The target is an Ndc10 domain-containing protein from Penicillium, and the sequence used may represent a single domain of it. The site is helical, with a nonpolar patch formed by Pro45, Leu48, Leu49 and Ile53 beside the polar Asn52 and Arg56, and with Arg100, His101 and Tyr104 nearby. The binder is a nanobody (VHH) of 121 residues. Both chains are numbered sequentially, without an antibody numbering scheme. All structures and binding outcomes are computed predictions, with no measurements behind them.

Target sequence: MQQASSIALGTTRADLAGFAMEQYLQWNQMKRTHNFFPHGTSFIPTWLLRYNIIERMGVARPPFSALIVLLNQYQDIPLVNQFIFPELMAMKNRALDLDRHALYSYCEQLISWEEEI

Starting nanobody sequence: QVQLVESGGGLVQAGGSLRLSCAASGFTYKLTFMHWYRQAPGKEREWVAAIIWNSGVTHYADSVKGRFTISRDNAKNTVYLQMNSLKPEDTAVYYCNVNDWGGSSPNTDYWGQGTQVTVSA

Predicted starting complex, target first:
Amino acid sequence: MQQASSIALGTTRADLAGFAMEQYLQWNQMKRTHNFFPHGTSFIPTWLLRYNIIERMGVARPPFSALIVLLNQYQDIPLVNQFIFPELMAMKNRALDLDRHALYSYCEQLISWEEEI
Amino acid sequence: QVQLVESGGGLVQAGGSLRLSCAASGFTYKLTFMHWYRQAPGKEREWVAAIIWNSGVTHYADSVKGRFTISRDNAKNTVYLQMNSLKPEDTAVYYCNVNDWGGSSPNTDYWGQGTQVTVSA
Repeated sequence: MQQASSIALGTTRADLAGFAMEQYLQWNQMKRTHNFFPHGTSFIPTWLLRYNIIERMGVARPPFSALIVLLNQYQDIPLVNQFIFPELMAMKNRALDLDRHALYSYCEQLISWEEEI
Repeated sequence: QVQLVESGGGLVQAGGSLRLSCAASGFTYKLTFMHWYRQAPGKEREWVAAIIWNSGVTHYADSVKGRFTISRDNAKNTVYLQMNSLKPEDTAVYYCNVNDWGGSSPNTDYWGQGTQVTVSA
């Protein structure tokens, strides 16, 4: 079943939806400490690339929701718990309007943190 | 100005190899996603592979994983798709796509005109 949907998505509309859901689930299940991403090296760029792929398929979370998924995996570091989360809380409802550029900006802050350690 | 020029398509026997090129100029290359898509006659366009320009991280569709390699040459602003162990089901028009989140244009999505790849049994 998965092989058929991976090989040729030019068959039916249901096949496209199944493929998109599979890509979303793989993205949503990414873990910072998974064997493919030891200690966060490449994690955020890979997470962001996969987000771009599912966004193009029309199944991605909005940027603010996606950002929360990411930050939850970094809640143990001071950048996130002392600066980023308080900043987002201070935005109140404005945080819901964060766009892909804002998501990218937070990703860059996390990448910079990882390169310093 | 913005330009995408694909090349490298052609006719090849099953088991053979081809390398596609996509010269992509006029982008910021900050947050720039490069994709290859393909479309066979009468079928929906299918995502094949992607690379994020600044980090070089890649991702592949399962159908091509282990056979295709996406790469980039920063000096030439060019993305490549190395296609090995080609099968007749890989026959399609291959499209280079740039999704540029780093630019100021409201249009973030750019497509090349495509290059034909035909794999004979």

A script chooses the mutations, and each design is compared with the parent sequence, meaning the best one up to that point. Mutated residues always belong to the binder, and the partners they contact belong to the target.

Design 1 changes His35 to Asp in CDR1 and Ile52 to Val in CDR2. His35 hydrogen-bonds to target Asn52 and lies against Arg56, while Ile52 grazes Leu49. In terms of predicted binding, the pair makes the binder far inferior to the parent sequence. No reliable pose emerges. Aspartate might seem to suit an arginine, but it may be too short to replace the histidine ring.

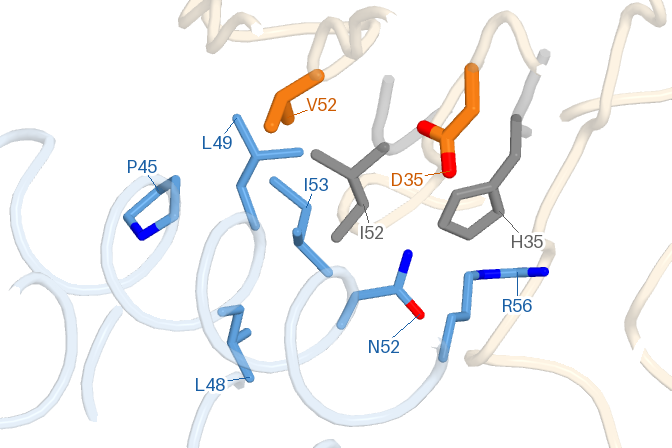
His35 to Asp and Ile52 to Val near target Leu49, Asn52 and Arg56, with old side chains gray, new ones orange and target residues blue. Each close-up shows one of several predicted models, with close polar atoms joined by dashes; a bond that most other predictions lack is treated as absent in the text.

Design 2 changes Ala50 to Thr and Val57 to Leu, both in CDR2. Ala50 sits against target Leu49 and Ile53, and Val57 against Thr46. Predicted affinity is severely compromised, and the binder cannot be placed with confidence. Both replacements add bulk, so either may crowd a close approach to the target.

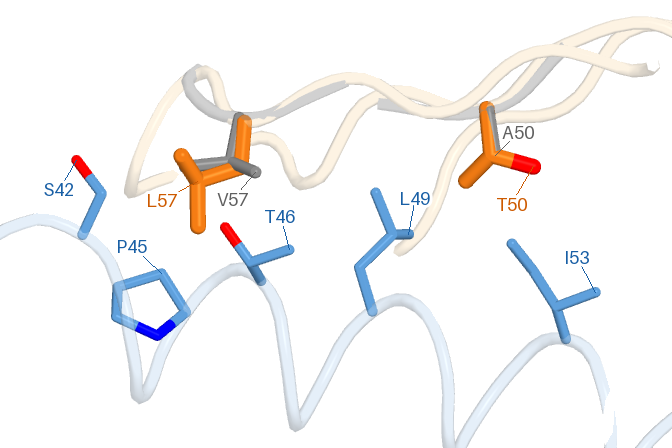
Ala50 to Thr and Val57 to Leu, overlaid on the parent pose, near target Thr46, Leu49 and Ile53.

Design 3 changes Lys30 to Ser and Phe33 to Arg in CDR1. Lys30 only brushes target Tyr104, whereas Phe33 covers Leu48, Leu49 and Asn52. Modelled binding trails that of the parent sequence by a wide margin, with no dependable pose. Placing a charge against the leucines is the likelier cause, although the mutations are not separated.

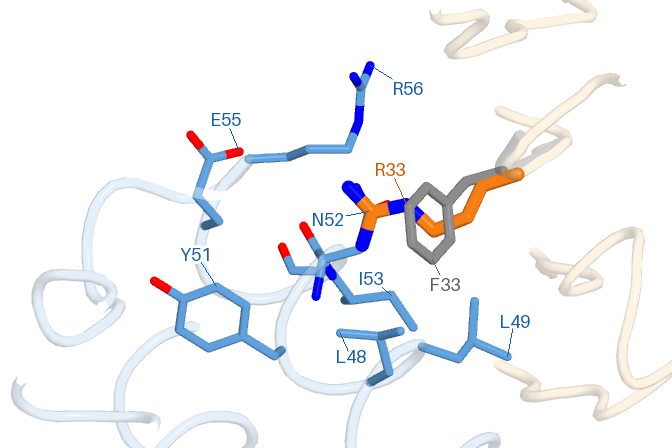
Phe33 to Arg, overlaid on the parent pose, near target Leu48, Leu49 and Asn52.

Design 4 changes Val57 to Ala and, in CDR3, Asn107 to Ser. Val57 rests on target Thr46, and Asn107 has no persistent partner. With these mutations, the modelled complex seems more tightly bound, and both are carried forward. Ala57 meets Pro45, while Ser107 remains free. Binder Asn54 gains a hydrogen bond to target Tyr104, and binder Lys43 leaves Gly10. The smaller residue at 57 may let CDR2 settle more closely.

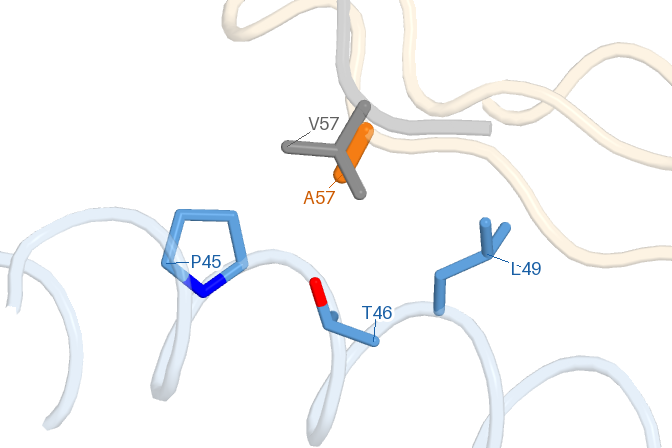
Val57 to Ala beside target Pro45, Thr46 and Leu49.

Design 5 changes Phe33 to Ile and, in CDR3, Asn97 to Val. Phe33 lies over target Leu48, Leu49 and Asn52, and Asn97 hydrogen-bonds to Arg56. The pair presumably makes the binder far inferior to the parent sequence, and its placement is uncertain. Isoleucine lacks the broad face of a ring and valine cannot accept a hydrogen bond, so either loss could matter.

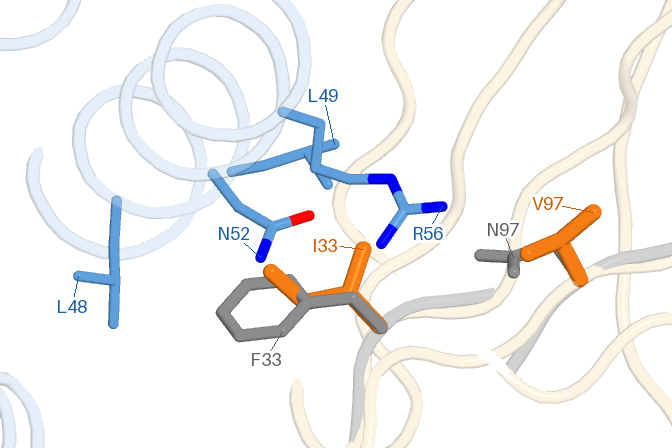
Phe33 to Ile and Asn97 to Val, overlaid on the parent pose, near target Leu48, Leu49, Asn52 and Arg56.

Design 6 changes Asn99 to Trp and Thr108 to Ala in CDR3. Asn99 hydrogen-bonds to target Asn52 and contacts Arg56, while Thr108 just reaches Arg100. Computed affinity falls sharply, and no convincing complex forms. An indole is probably too large for the polar space that asparagine fills.

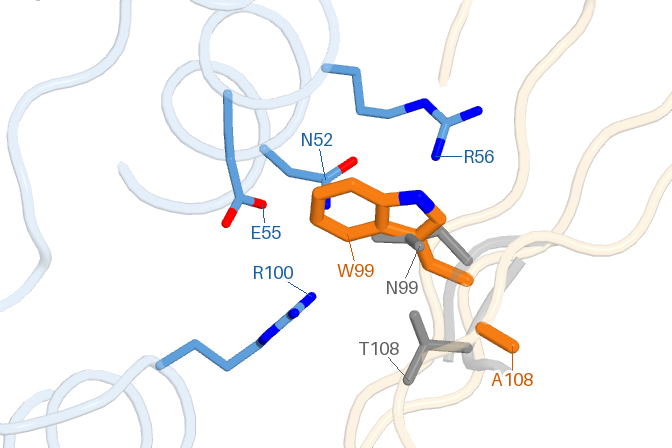
Asn99 to Trp and Thr108 to Ala, overlaid on the parent pose, near target Asn52, Arg56 and Arg100.

Design 7 changes Ile52 to Leu and, in CDR3, Gly103 to Pro. Ile52 skims target Pro45, Leu48 and Leu49, and Gly103 makes no lasting contact. Predicted binding surpasses that of the parent sequence, and both mutations are retained. Leu52 packs against Pro45 and Leu49, and Pro103 against His101, although binder Glu44 loses a salt bridge to target Arg13. Leucine's branching may fit the patch better, and proline may stiffen the loop.

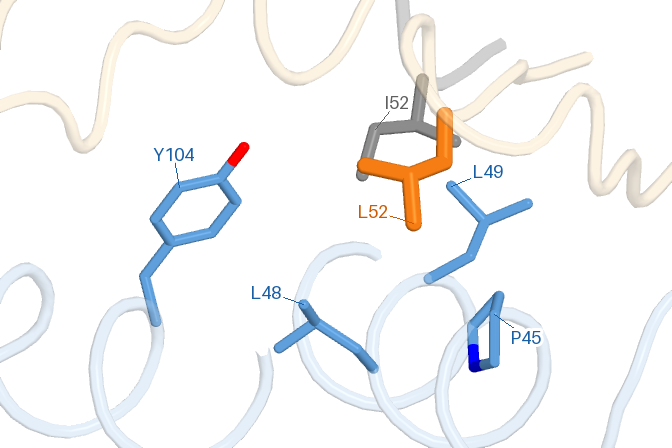
Ile52 to Leu among target Pro45, Leu48, Leu49 and Tyr104.

Design 8 changes Gly102 to Asn and Ser107 to Arg in CDR3. The Gly102 backbone hydrogen-bonds to target His101, and Ser107 lightly touches Arg100. The modelled complex seems more loosely bound. The pose shifts, Asn102 only grazes His101, and Arg107 finds no steady partner. Binder Trp101 leaves target Tyr51 and Arg100 for His101. Arg107 may be repelled by Arg100, or asparagine may disturb the loop.

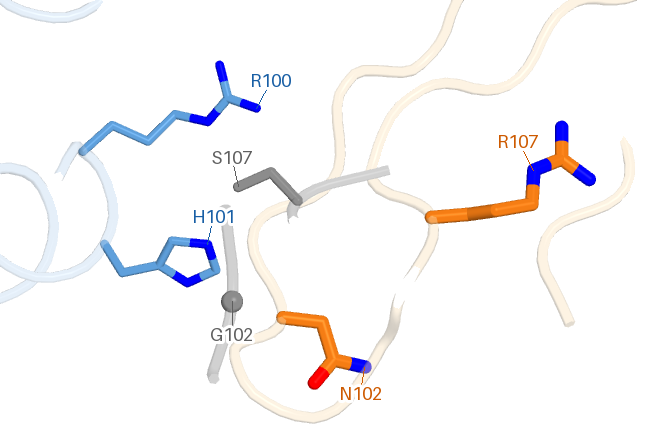
Gly102 to Asn and Ser107 to Arg near target Arg100 and His101.

Design 9 changes Leu52 to Met and Ser107 to Glu. Leu52 contacts target Pro45 and Leu49, and Ser107 lies at the edge of Arg100. In predicted binding, the variant is on par with the parent sequence, which is kept. Met52 retains only Pro45, and Glu107 forms no salt bridge with Arg100. Gains by binder Trp47 and His59 at target Gln23, Met57 and Gln26 may offset the contacts that binder Trp101 loses with Tyr51 and His101.

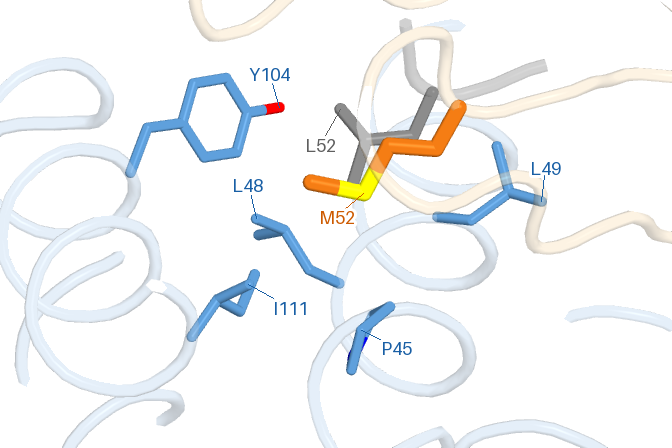
Leu52 to Met near target Pro45, Leu48 and Leu49.

Design 10 changes Leu52 to His and Ser107 to Ala, again replacing the contacts with target Pro45 and Leu49 and the marginal one with Arg100. Expected affinity is greatly compromised, and the pose is unresolved. A polar imidazole probably suits this nonpolar surface less well than leucine or methionine.

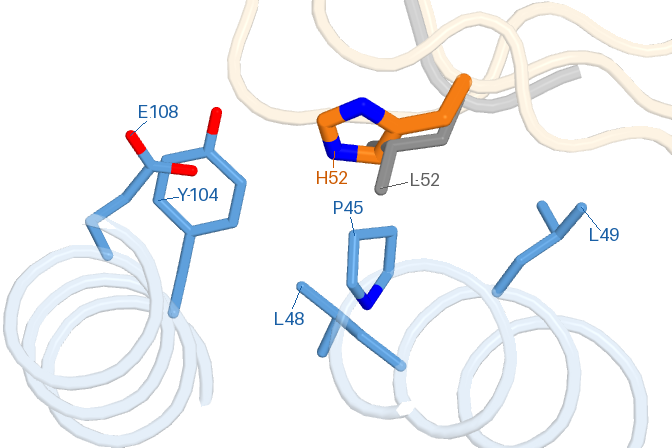
Leu52 to His, overlaid on the parent pose, near target Pro45, Leu48 and Leu49.

Design 11 changes Phe33 to Tyr and, in CDR3, Asp109 to Thr. Phe33 sits on target Leu48, Leu49 and Asn52, and Asp109 forms a salt bridge with Arg56. Computed binding falls far behind that of the parent sequence, without a trustworthy pose. Threonine cannot pair with the arginine's charge, and tyrosine may bury an unsatisfied hydroxyl, so the penalty cannot be assigned to either alone.

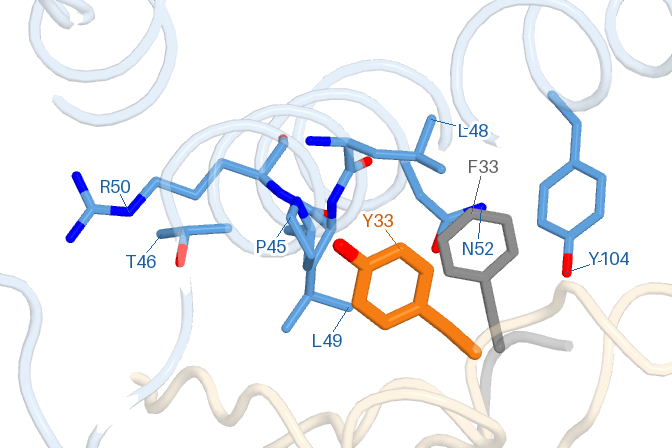
Phe33 to Tyr, overlaid on the parent pose, near target Leu48, Leu49 and Asn52.

Design 12 changes Ala50 to Ile and, in CDR3, Trp101 to Leu. Ala50 faces target Leu49 and Ile53. Trp101 contacts Tyr51, Asn52 and Arg100, and its backbone hydrogen-bonds to His101. The predicted complex seems much more loosely bound, with no well-defined arrangement. Isoleucine may overfill a tight space despite being nonpolar, while leucine covers less surface than tryptophan.

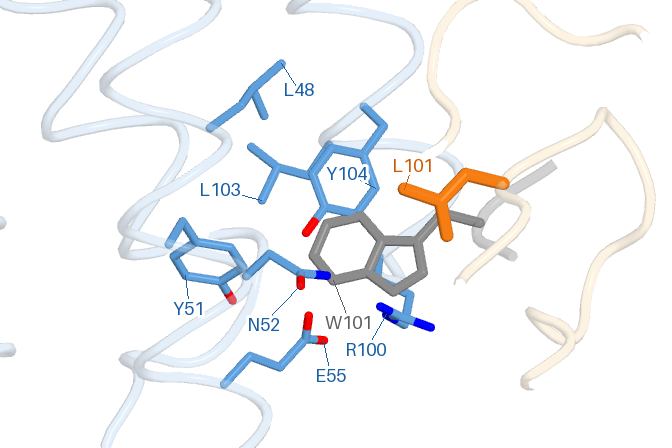
Trp101 to Leu near target Tyr51, Asn52, Arg100 and Tyr104.

Design 13 changes His35 to Tyr, Asn99 to Tyr and Trp101 to Gln. His35 and Asn99 both hydrogen-bond to target Asn52 and touch Arg56, while Trp101 spans Tyr51, Asn52, Arg100 and His101. The combination is predicted to be far inferior to the parent sequence. Tyr35 keeps the histidine's contacts and adds Ile53, Tyr99 trades the Asn52 hydrogen bond for one to Arg100, and Gln101 packs only against Tyr104. The added contacts apparently fail to compensate for losing the indole or the compact fit around Asn52.

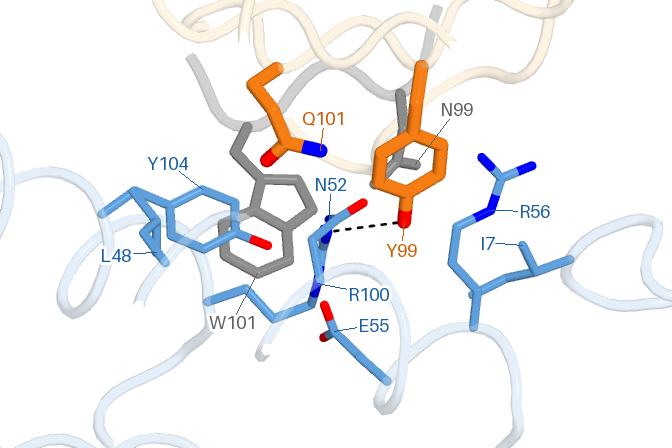
Trp101 to Gln and Asn99 to Tyr near target Asn52, Arg56, Arg100 and Tyr104.

Design 14 changes Asn99 to Phe and Gly102 to Arg. Asn99 engages target Asn52 and Arg56, and the Gly102 backbone bonds to His101. Predicted affinity is compromised. In a shifted pose, Phe99 lies against Asn52, Arg100 and Tyr104, and Arg102 forms a salt bridge with Glu108. Both original hydrogen bonds disappear and binder His35 no longer packs against Arg56, which may outweigh the new charge pair.

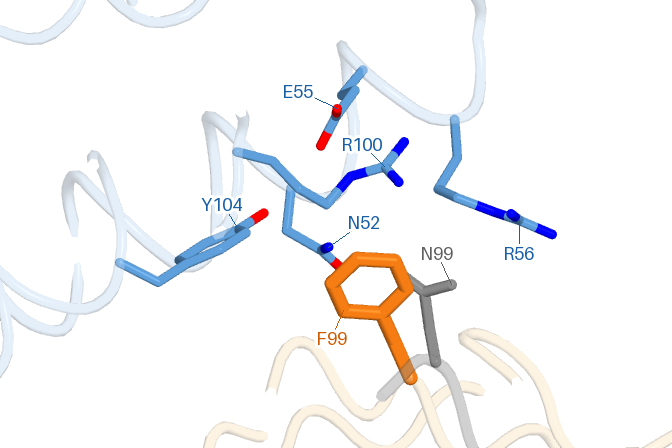
Asn99 to Phe among target Asn52, Arg56, Arg100 and Tyr104.

Design 15 changes Pro103 to Gln, Ser107 to Tyr and Asp109 to Tyr. Pro103 rests on target His101, Ser107 grazes Arg100, and Asp109 pairs with Arg56. Modelled binding trails far behind that of the parent sequence, and no pose is credible. Removing the salt bridge is a plausible cause shared with design 11, although the loop also loses its proline.

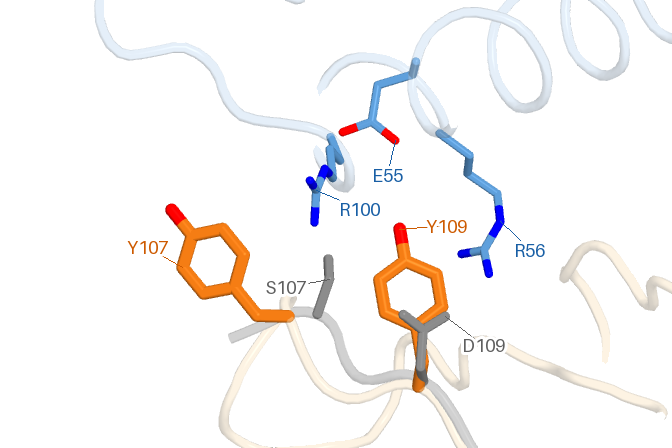
Ser107 to Tyr and Asp109 to Tyr, overlaid on the parent pose, near target Arg56 and Arg100.

Design 16 changes Leu52 to Arg and Asn99 to His. Leu52 lies on target Pro45 and Leu49, and Asn99 contacts Asn52 and Arg56. With this pair, the computed complex seems far looser, and its geometry is undetermined. Arginine brings charge to the nonpolar patch, and histidine, like the other rings tried at 99, may fit poorly beside Asn52.

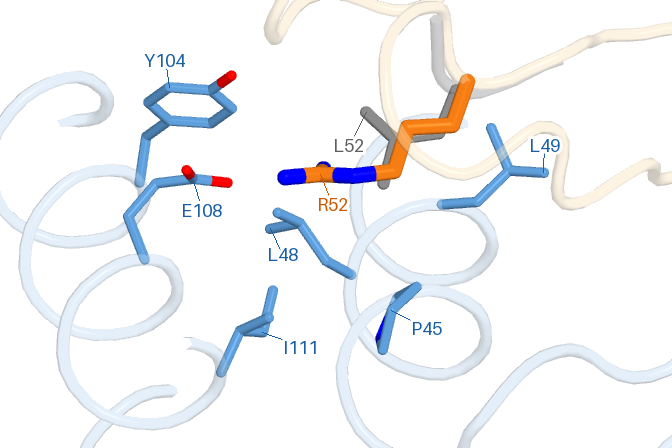
Leu52 to Arg, overlaid on the parent pose, near target Pro45, Leu48 and Leu49.

Design 17 changes Ala50 to Met and Trp101 to Asp. Ala50 abuts target Leu49 and Ile53, and Trp101 reaches Tyr51, Asn52, Arg100 and His101. These mutations presumably leave the binder far inferior to the parent sequence, and it docks in no reliable way. Even a flexible residue may be too large at 50, and a carboxylate near Arg100 seems a poor substitute for the indole.

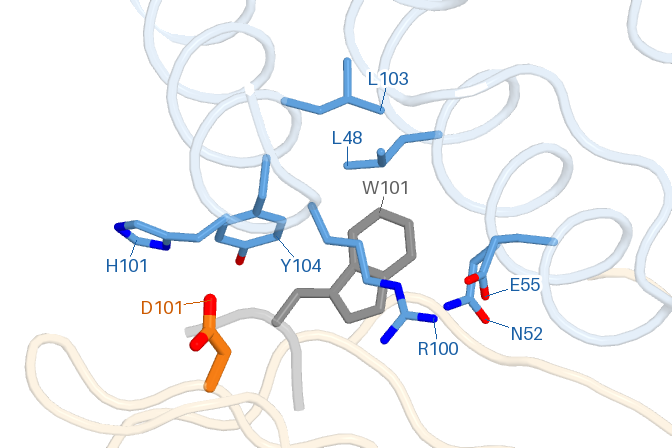
Trp101 to Asp, overlaid on the parent pose, near target Asn52, Glu55, Arg100 and His101.

Design 18 changes Phe33 to Leu, Ser55 to Met in CDR2, and Gly102 to Thr. Phe33 covers target Leu48, Leu49 and Asn52, Ser55 touches Pro45, and Gly102 bonds to His101 through its backbone. Expected affinity is heavily compromised, leaving no interpretable pose. Position 33 may need phenylalanine's shape as well as its hydrophobicity, though added bulk at 55 or 102 could contribute.

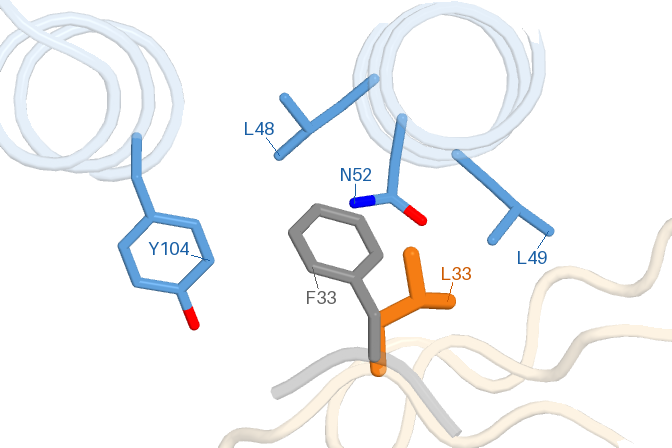
Phe33 to Leu, overlaid on the parent pose, near target Leu48, Leu49, Asn52 and Tyr104.

Design 19 changes Lys30 to Arg, Gly102 to Ser and, also in CDR3, Pro106 to Gly. Lys30 and Pro106 have no stable partners, and the Gly102 backbone bonds to target His101. Predicted binding surpasses that of the parent sequence, and all three mutations are kept. The pose shifts, Arg30 forms a salt bridge with Glu108, and Ser102 and Gly106 brush His101. Binder Leu31, Trp47 and Ala57 gain contacts with target Leu48, Met57 and Thr46, respectively, while binder Leu52 leaves Leu49, Asn99 leaves Arg56 and Trp101 leaves Tyr51. The salt bridge may help, as may a more adaptable CDR3.

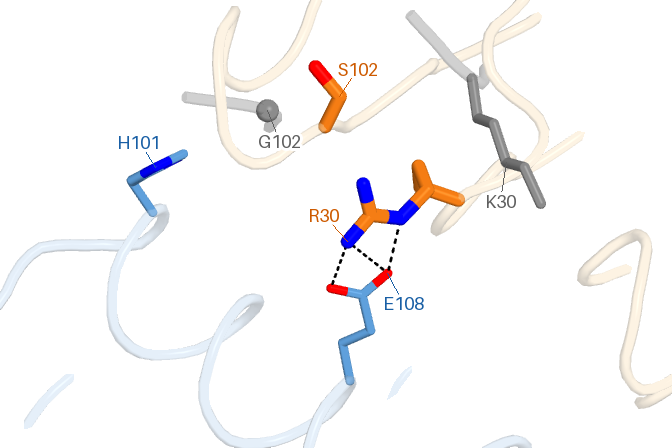
Gly102 to Ser and Lys30 to Arg near target His101 and Glu108.

Design 19 is the best overall, with a confidently modelled interface and predicted binding far better than that of the starting nanobody. It carries Lys30 to Arg, Ile52 to Leu, Val57 to Ala, Gly102 to Ser, Gly103 to Pro, Pro106 to Gly and Asn107 to Ser.

Final sequence: QVQLVESGGGLVQAGGSLRLSCAASGFTYRLTFMHWYRQAPGKEREWVAAILWNSGATHYADSVKGRFTISRDNAKNTVYLQMNSLKPEDTAVYYCNVNDWSPSSGSTDYWGQGTQVTVSA

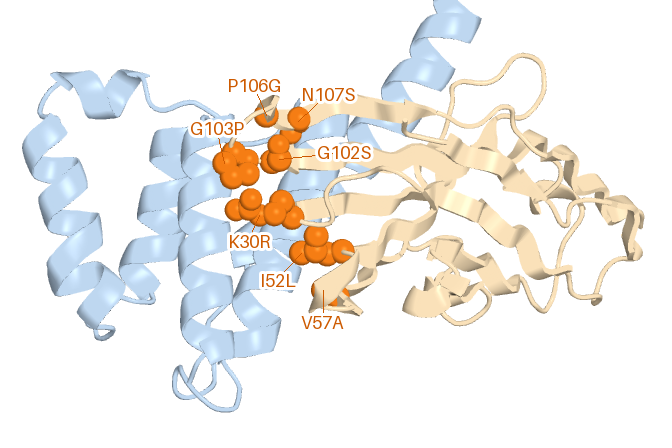
The final complex, with the target pale blue, the binder pale orange and side chains that differ from the start as orange spheres.

Because no mutation is tested alone, the preferences at individual positions are inferences. Over the target's nonpolar patch, the predictions favor binder Phe33 on Leu48 and Leu49, an unbranched or leucine-like nonpolar side chain at 52 against Pro45, and small residues at 50 and 57. Target Asn52 and Arg56 appear to need compact polar partners, with binder His35 and Asn99 bonding to the asparagine, and Tyr37, Asn97 and the acidic Asp109 holding the arginine. Binder Trp47 and His59, which are never varied, extend the interface across target Ile53 and Gln23.

Along the target helix bearing His101, Tyr104 and Glu108, the predictions favor the large indole of binder Trp101, glycine or serine at 102, proline at 103, and arginine at 30 to pair with Glu108. They disfavor replacing Phe33, Trp101 or Asp109, enlarging Ala50, placing polar or charged residues at 52, and putting rings at 99, even where a replacement adds contacts.